Minibinder design against Hcp

The target was the type VI secretion system tube protein Hcp.

Target sequence: MQHAFLSIDTIKGESHDDKHTDWVEIKSFSQDLLQPRSATASTAGGQSAARVNLSPIEIVKSIDLSTTALNQACANGTTFPKARIEFMRADKDGNAINYYLVELMNVLVHRVTTTVDEDGMPQEVVQLSFGAIKWTYNQQKPEGGVGGKAVAQWSATKNIPNYTV

Starting minibinder sequence: DEAELLREIRNVGYQLIIASNMIKELAKAVREGDGSKVKELREAIRDYKELYRDYLALLEELREMRRRAAQ

Predicted structure:
């Protein structure tokens, strides 16, 4: 059962989920942030701290309607204004709710790798670089409903804690 | 460690590509008469220059790391 969906402006997938119609269904998501210990200092914003190392987001998906568009975007070096990844889980009543959201600005499809999974089904590993990122966690109350919301953001382009490019 | 530094270099390289594409789009908009984008264009160029400076600094760190390893 797929629990995560990707939207990149103009690229259509094959999701039939009522909240994510035509989004790209994704099997896996990976993200890595590292504050380097090196003495290398970023000049952005006049700060002396090292530039945080934001690796491309890696997603895994089946071959679908989005495949040729993603291949073409990668070949062209196209940058998309925005992308959105929504993570869903069931609440206590079985309704799908968004509990984690990742938003991206200035998204580059910099790598697409086609592989065959252990069942012989072709799949793609897509790496997305981005200029800015925003994380949102939607807390669910024990009795149901929305509790709190936690937000963090970063501009890789500007090396500052803002969702901007 | 060298593997980590190479990853950092690659990631700043991706940021240079993204910034370059942003400059191209903004410059096109300004050329076509959208003067409201002039400030954004200047900022994008500044950001590119700072990224490039950081990229060169990482390359120099890599050279130094390799020089030390050769001793």
């Amino acid at each position: 059962m797929q629990h995560a969906f990707l939207s990149i402006d103009t690229i259509k997938g094959e999701s039939h989920d009522d909240k994510h119609t035509d989004w790209v269904e994704i099997k896996s998501f990976s993200q890595d942030l590292l504050q380097p210990r090196s003495a290398t200092a970023s000049t952005a914003g006049g700060q002396s701290a090292a530039r945080v190392n934001l690796s491309p987001i890696e997603i895994v998906k089946s071959i679908d309607l989005s495949t040729t568009a993603l291949n073409q975007a990668c070949a062209n070096g196209t940058t998309f204004p925005k992308a959105r990844i929504e993570f869903m889980r069931a609440d206590k009543d079985g309704n799908a709710i968004n509990y984690y959201l990742v938003e991206l600005m200035n998204v580059l499809v910099h790598r697409v790798t086609t592989t065959v999974d252990e069942d012989g089904m072709p799949q793609e590993v897509v790496q997305l670089s981005f200029g800015a990122i925003k994380w949102t966690y939607n807390q669910q109350k024990p009795e149901g409903g929305v509790g709190g919301k936690a937000v963090a953001q970063w501009s890789a382009t500007k090396n500052i804690p803002n969702y901007t490019v | 460690d060298e593997a980590e530094l190479l990853r950092e270099i690659r990631n700043v390289g991706y940021q240079l590509i993204i910034a370059s594409n942003m400059i191209k789009e903004l410059a096109k908009a300004v050329r076509e008469g959208d003067g409201s984008k002039v400030k954004e264009l200047r900022e994008a160029i500044r950001d590119y220059k700072e990224l490039y400076r950081d990229y060169l600094a990482l390359l120099e760190e890599l050279r130094e790391m390799r020089r030390r390893a050769a001793q």

All structures and binding outcomes described here were computed predictions, and none was measured.

The first mutant combined Val12→Asp, Tyr14→Leu and Ile18→Thr in the binder's first helix, and the modelled interaction became far weaker. Ile18 had packed against the target's Asn106, Leu108, Ser129 and Phe130, whereas the smaller, polar threonine reached only Asn106. Leu14 kept the target's Pro56 and His110 but lost Ser129, Asp12 only grazed the target, and binder Ile17 came away from target Leu108. Thinner hydrophobic packing was a plausible cause, though no single substitution could be blamed. The starting design remained the baseline.

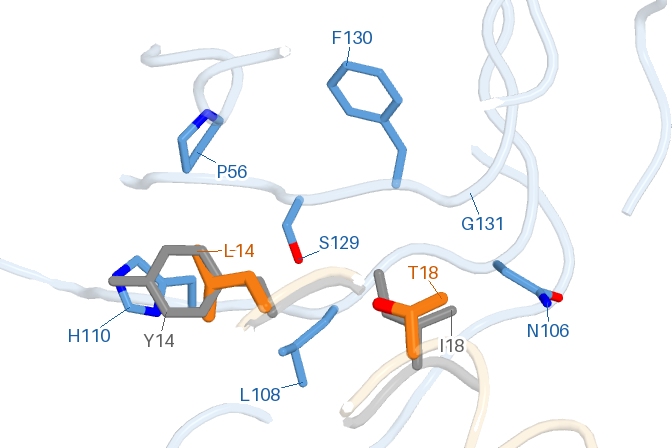
Ile18→Thr and Tyr14→Leu near the target's Asn106, Leu108, His110 and Ser129, with old side chains in gray, new ones in orange and target residues in blue. In every panel, a dashed line is a polar contact in that particular model; only those that persist from model to model count as bonds in the text.

Ile17→Phe, also in the first helix, left the modelled interaction about the same. The ring kept isoleucine's contact with target Leu108 and also reached Gly77. Binder Tyr14 gained a hydrogen bond to target His110, while binder Asn11 lost one to Ser55. The position seemed to have room for a larger hydrophobic group without rewarding it, and Ile17 stayed.

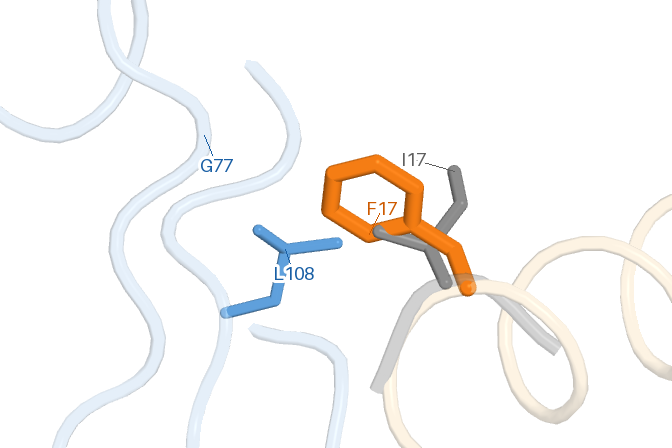
Ile17→Phe beside the target's Gly77 and Leu108.

With Arg7→Lys, the predicted strength hardly moved. Arginine had only brushed target Asn53 from the first helix, and lysine formed a salt bridge with target Asp32. Charge pairs exposed to water often contribute little, which may have applied here. The substitution was not kept.

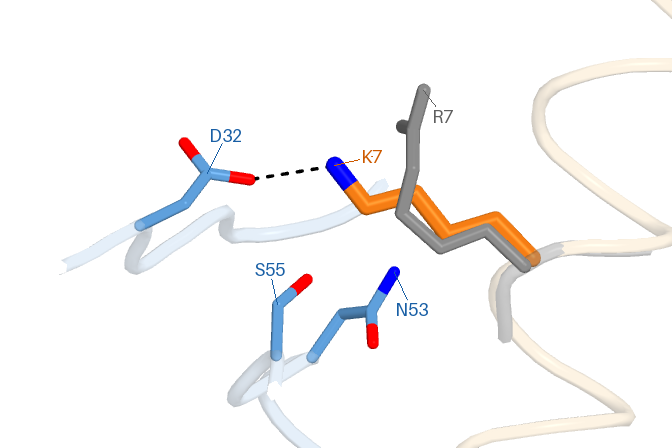
Arg7→Lys with the target's Asp32, Asn53 and Ser55.

Val12→Met strengthened the modelled interaction. The short valine had scarcely reached target Arg51, but methionine packed against it, and binder Tyr14 gained a hydrogen bond to target His110. Arginine has a nonpolar stretch below its charged tip, and a long, flexible side chain probably suited that surface. This mutant became the baseline.

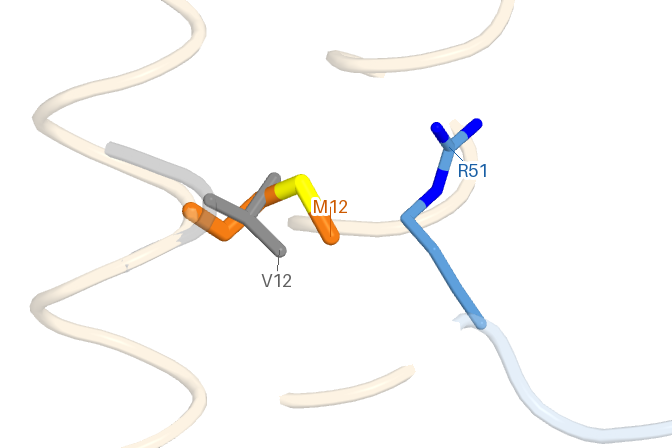
Val12→Met next to the target's Arg51.

Asp47→Lys, in the second helix, made the modelled interaction much weaker. Aspartate had rested on target Thr157 and formed a salt bridge with Lys158. The mutant could not be placed reliably on the target, so its contacts were unknown. The likely explanation was that the charge reversal replaced attraction to Lys158 with repulsion, close to where binder Arg46 already put a positive charge. Asp47 was retained.

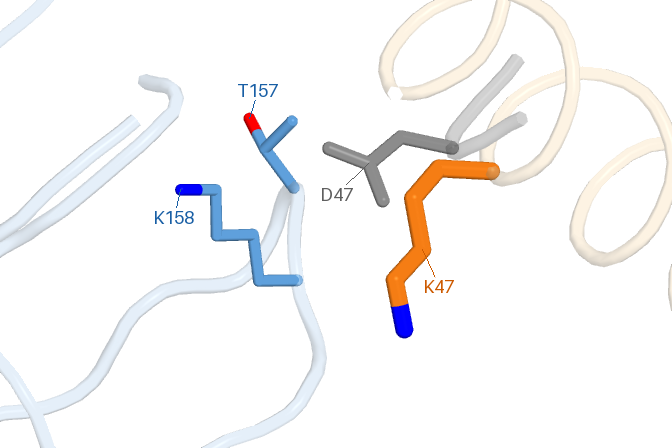
Asp47→Lys with the target's Thr157 and Lys158.

Leu51→Met made no real difference to the modelled interaction. In the baseline, this second-helix leucine lay just within reach of the target's Arg51, Ala156 and Thr157. Methionine settled against Thr157, but that closer contact was apparently too little to matter, and the baseline stood.

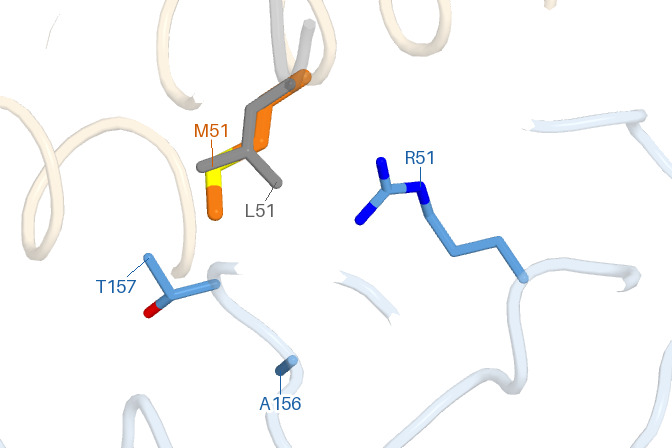
Leu51→Met near the target's Arg51, Ala156 and Thr157.

Tyr14→Met, Val38→Ala and Asp47→Glu together weakened the modelled interaction. Tyrosine had covered the target's Pro56, His110 and Ser129 and hydrogen-bonded to His110, while methionine kept only the packing on His110. Glu47 preserved the salt bridge to target Lys158 but leaned on that lysine instead of Thr157. Position 38, in the second helix, made no lasting contact with the target in either form. Lost packing at 14 or 47 could have been responsible, and none of the three was kept.

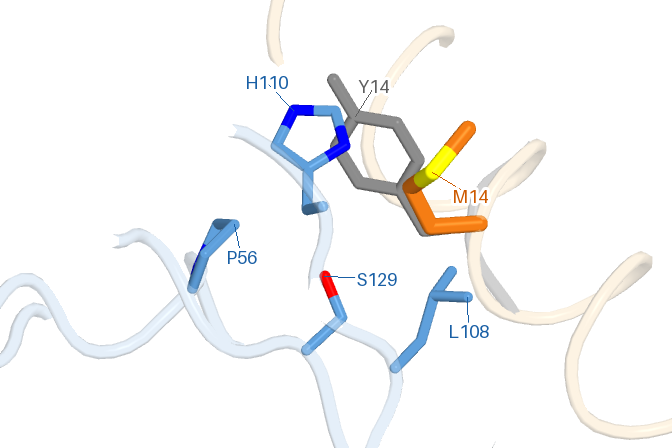
Tyr14→Met among the target's Pro56, Leu108, His110 and Ser129.

The next mutant carried Tyr14→Leu, Met22→Gln and Leu51→Ile, and its modelled interaction was stronger. Leu14 gave up the hydrogen bond to target His110 but still packed on Pro56, His110 and Ser129. Gln22, in the first helix, kept methionine's contact with target Val165, and its amide added a hydrogen bond to Asn106. Ile51 packed on target Thr157, and binder Asp54 drew against target Arg51. The gain could not be assigned to one substitution, but it showed that Leu14, also present in the first mutant, could be accommodated. All three entered the baseline.

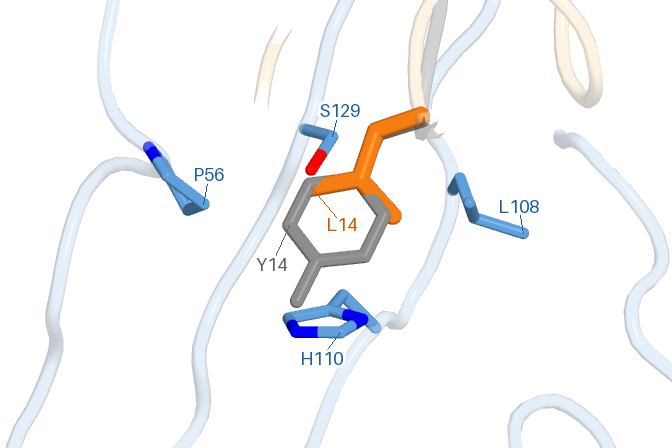
Tyr14→Leu with the target's Pro56, Leu108, His110 and Ser129.

Glu8→His made the modelled interaction stronger again. Both side chains packed from the first helix onto the target's Pro36 and Asn53, and binder Ile17 lost its contact with target Leu108, so the contacts did not explain the gain. A largely uncharged ring may have sat better against proline than a carboxylate did. His8 joined the baseline.

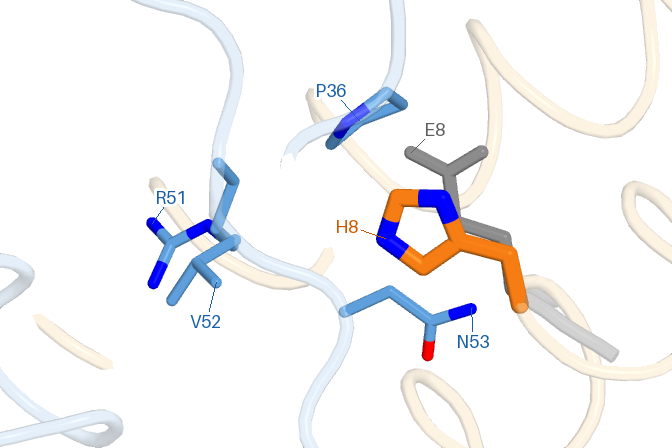
Glu8→His beside the target's Pro36, Arg51, Val52 and Asn53.

His8→Glu, Arg10→Gln and Asn11→Met, all in the first helix, gave a weaker modelled interaction. Asn11 had hydrogen-bonded to the target's Asn53 and Ser55. Methionine packed on those residues and Pro56 but could not replace the bonds. Glu8 kept target Pro36 and traded Asn53 for a hydrogen bond to Ser38, while position 10 remained marginal. Undoing the previous gain and removing the polar pairing at 11 could each have contributed. The baseline was unchanged.

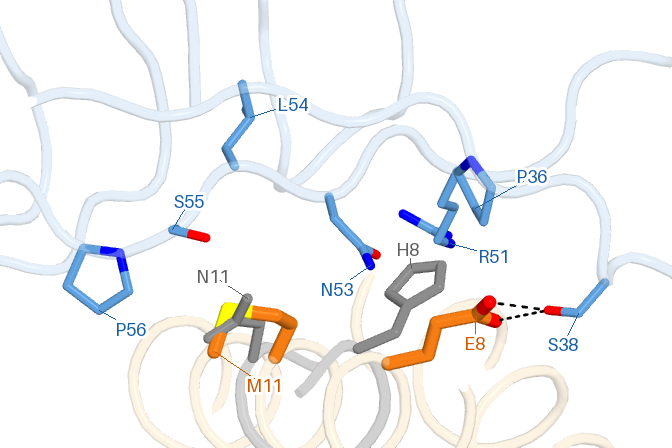
Asn11→Met and His8→Glu near the target's Pro36, Ser38, Asn53, Ser55 and Pro56.

For Glu4→Val, Gln15→Ala and Asp47→Glu, the modelled interaction weakened sharply. In the first helix, position 4 only skimmed the target before and after, but Gln15 had hydrogen-bonded to the backbone of target Phe130, which alanine's methyl group could not do. Glu47 again held target Lys158 and left Thr157. The hydrogen bond from binder Gln22 to target Asn106 and the salt bridge from binder Glu43 to Lys158 also disappeared. These polar losses probably added up, and the mutant was set aside.

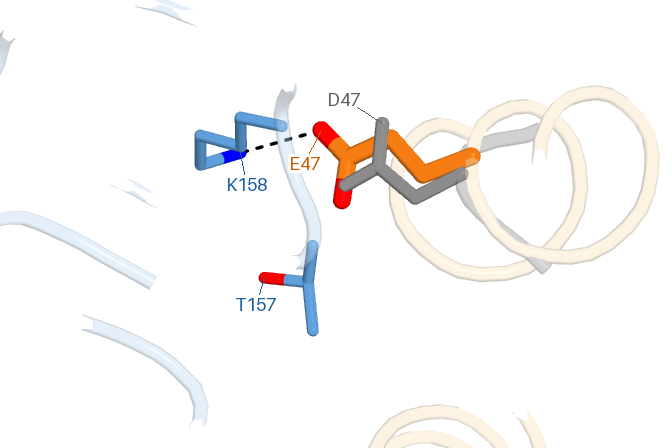
Asp47→Glu with the target's Thr157 and Lys158.

Met12→Tyr weakened the modelled interaction. Tyrosine still packed on target Arg51, and binder Ile17 regained target Leu108, but binder Ile51 lost Thr157. The rigid ring may have shifted the helices where methionine could bend to fit. Alongside the valine result, this suggested that the position needed reach without much bulk. Met12 stayed.

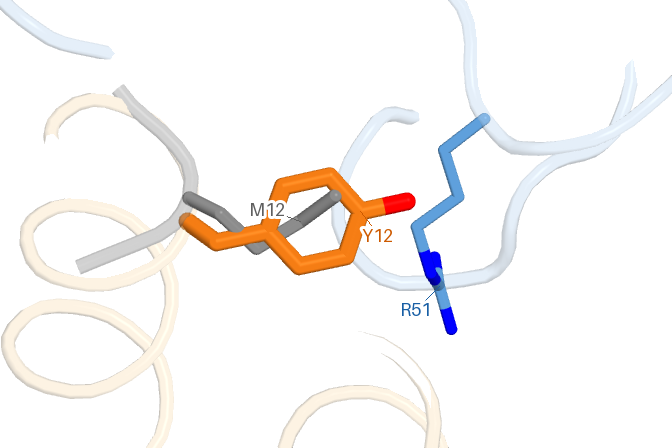
Met12→Tyr against the target's Arg51.

After Glu61→Lys, in the second helix, the modelled interaction was essentially unchanged. Glutamate's hydrogen bond to target Ser38 vanished, and lysine found no stable partner. Elsewhere, binder Arg10 came near the similarly charged target Arg111, and binder Ile17 met Leu108. The bond to Ser38 appeared dispensable, but the baseline kept Glu61.

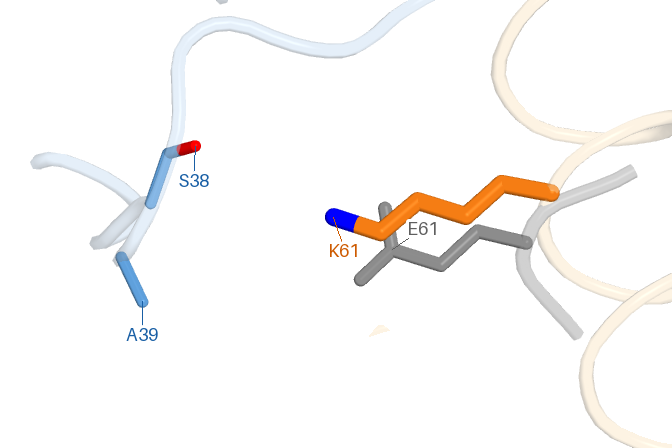
Glu61→Lys near the target's Ser38 and Ala39.

Leu14→Thr also left the modelled interaction about level. In this baseline leucine packed on the target's His110 and Ser129, whereas threonine only lightly touched them and Leu108. Close packing at 14 therefore seemed less important than the contacts had implied. Leu14 was retained.

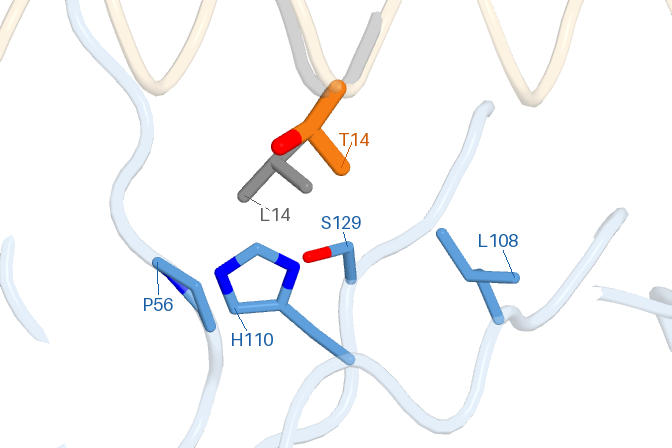
Leu14→Thr among the target's Pro56, Leu108, His110 and Ser129.

Arg53→Trp had no appreciable effect on the modelled interaction. Neither side chain at this second-helix position engaged the target consistently, which presumably explained why so large a chemical change mattered so little. It was not carried forward.

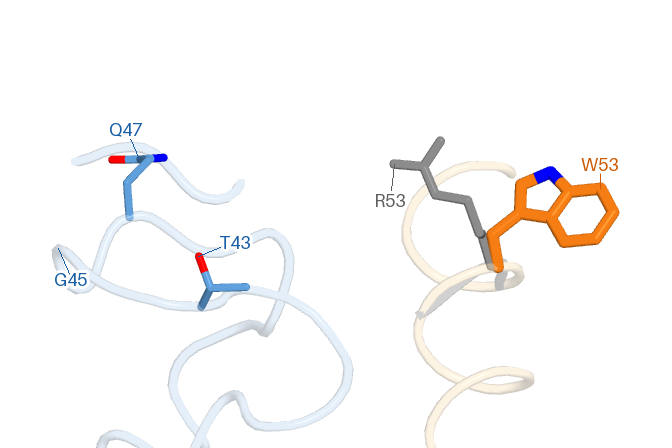
Arg53→Trp with the target's Thr43, Gly45 and Gln47.

With His8→Thr, Leu14→Ser and Asp47→Glu, the modelled interaction was far weaker. Thr8 hydrogen-bonded to target Asn53 but lost Pro36, and Ser14 exchanged leucine's packing for a hydrogen bond to target His110. Glu47 kept both Thr157 and the salt bridge to Lys158. Binder Gln22 lost its bond to target Asn106, and binder Ile51 left Thr157. The new hydrogen bonds seemingly did not make up for these losses, though the substitutions could not be judged separately. The baseline stood.

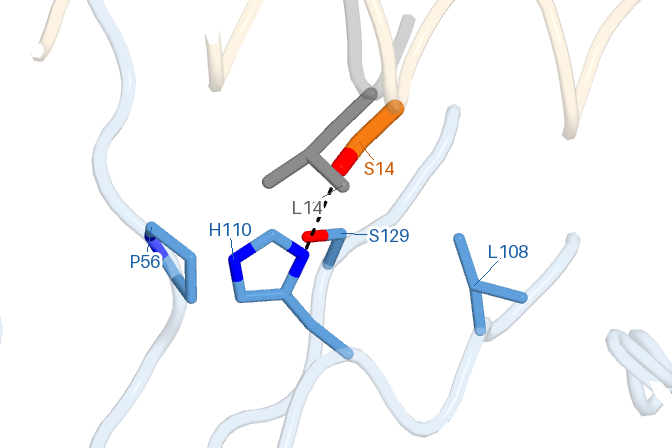
Leu14→Ser with the target's Pro56, Leu108, His110 and Ser129.

The best design overall was the baseline carrying Glu8→His, Val12→Met, Tyr14→Leu, Met22→Gln and Leu51→Ile. Its modelled interaction was far stronger than that of the starting design, and its interface was predicted with confidence.

Final sequence: DEAELLRHIRNMGLQLIIASNQIKELAKAVREGDGSKVKELREAIRDYKEIYRDYLALLEELREMRRRAAQ

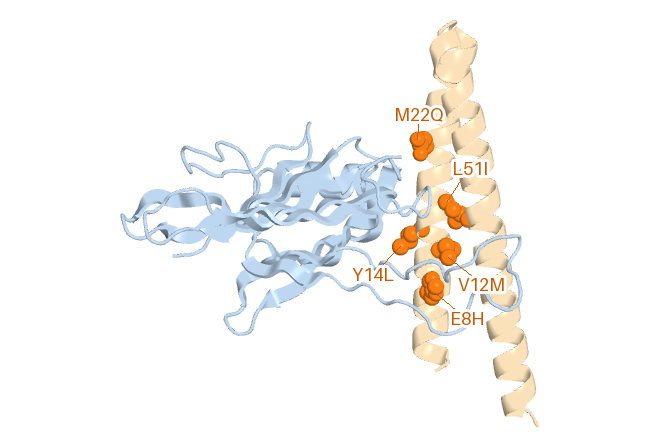
The final complex, with the target in pale blue, the binder in pale orange and the side chains that differ from the start as orange spheres.

Along the binder's first helix, the predictions favored histidine at 8 against target Pro36 and Asn53, and flexible methionine at 12, over valine or tyrosine, against target Arg51. The best design also had hydrophobic Ile18 on the target's Leu108, Ser129 and Phe130, and a row of hydrogen-bonding amides: Asn11 to Asn53 and Ser55, Gln15 to the Phe130 backbone, Asn21 to the Gly77 backbone and Gln22 to Asn106. Support for these was less direct, since they were changed only in combination or, for Asn21, not at all. Position 14 accepted leucine or threonine.

On the second helix, the predictions favored acidic residues facing the target's positive charges, with Asp47 and Glu43 at Lys158 and Asp54 at Arg51, while binder Ile51 rested on Thr157. Lysine at 47 was the clearest thing to avoid. Glutamate there kept the salt bridge, but every mutant containing it had a weaker predicted interaction, always alongside other substitutions. The single substitutions tried at 7, 17, 53 and 61 offered no predicted benefit.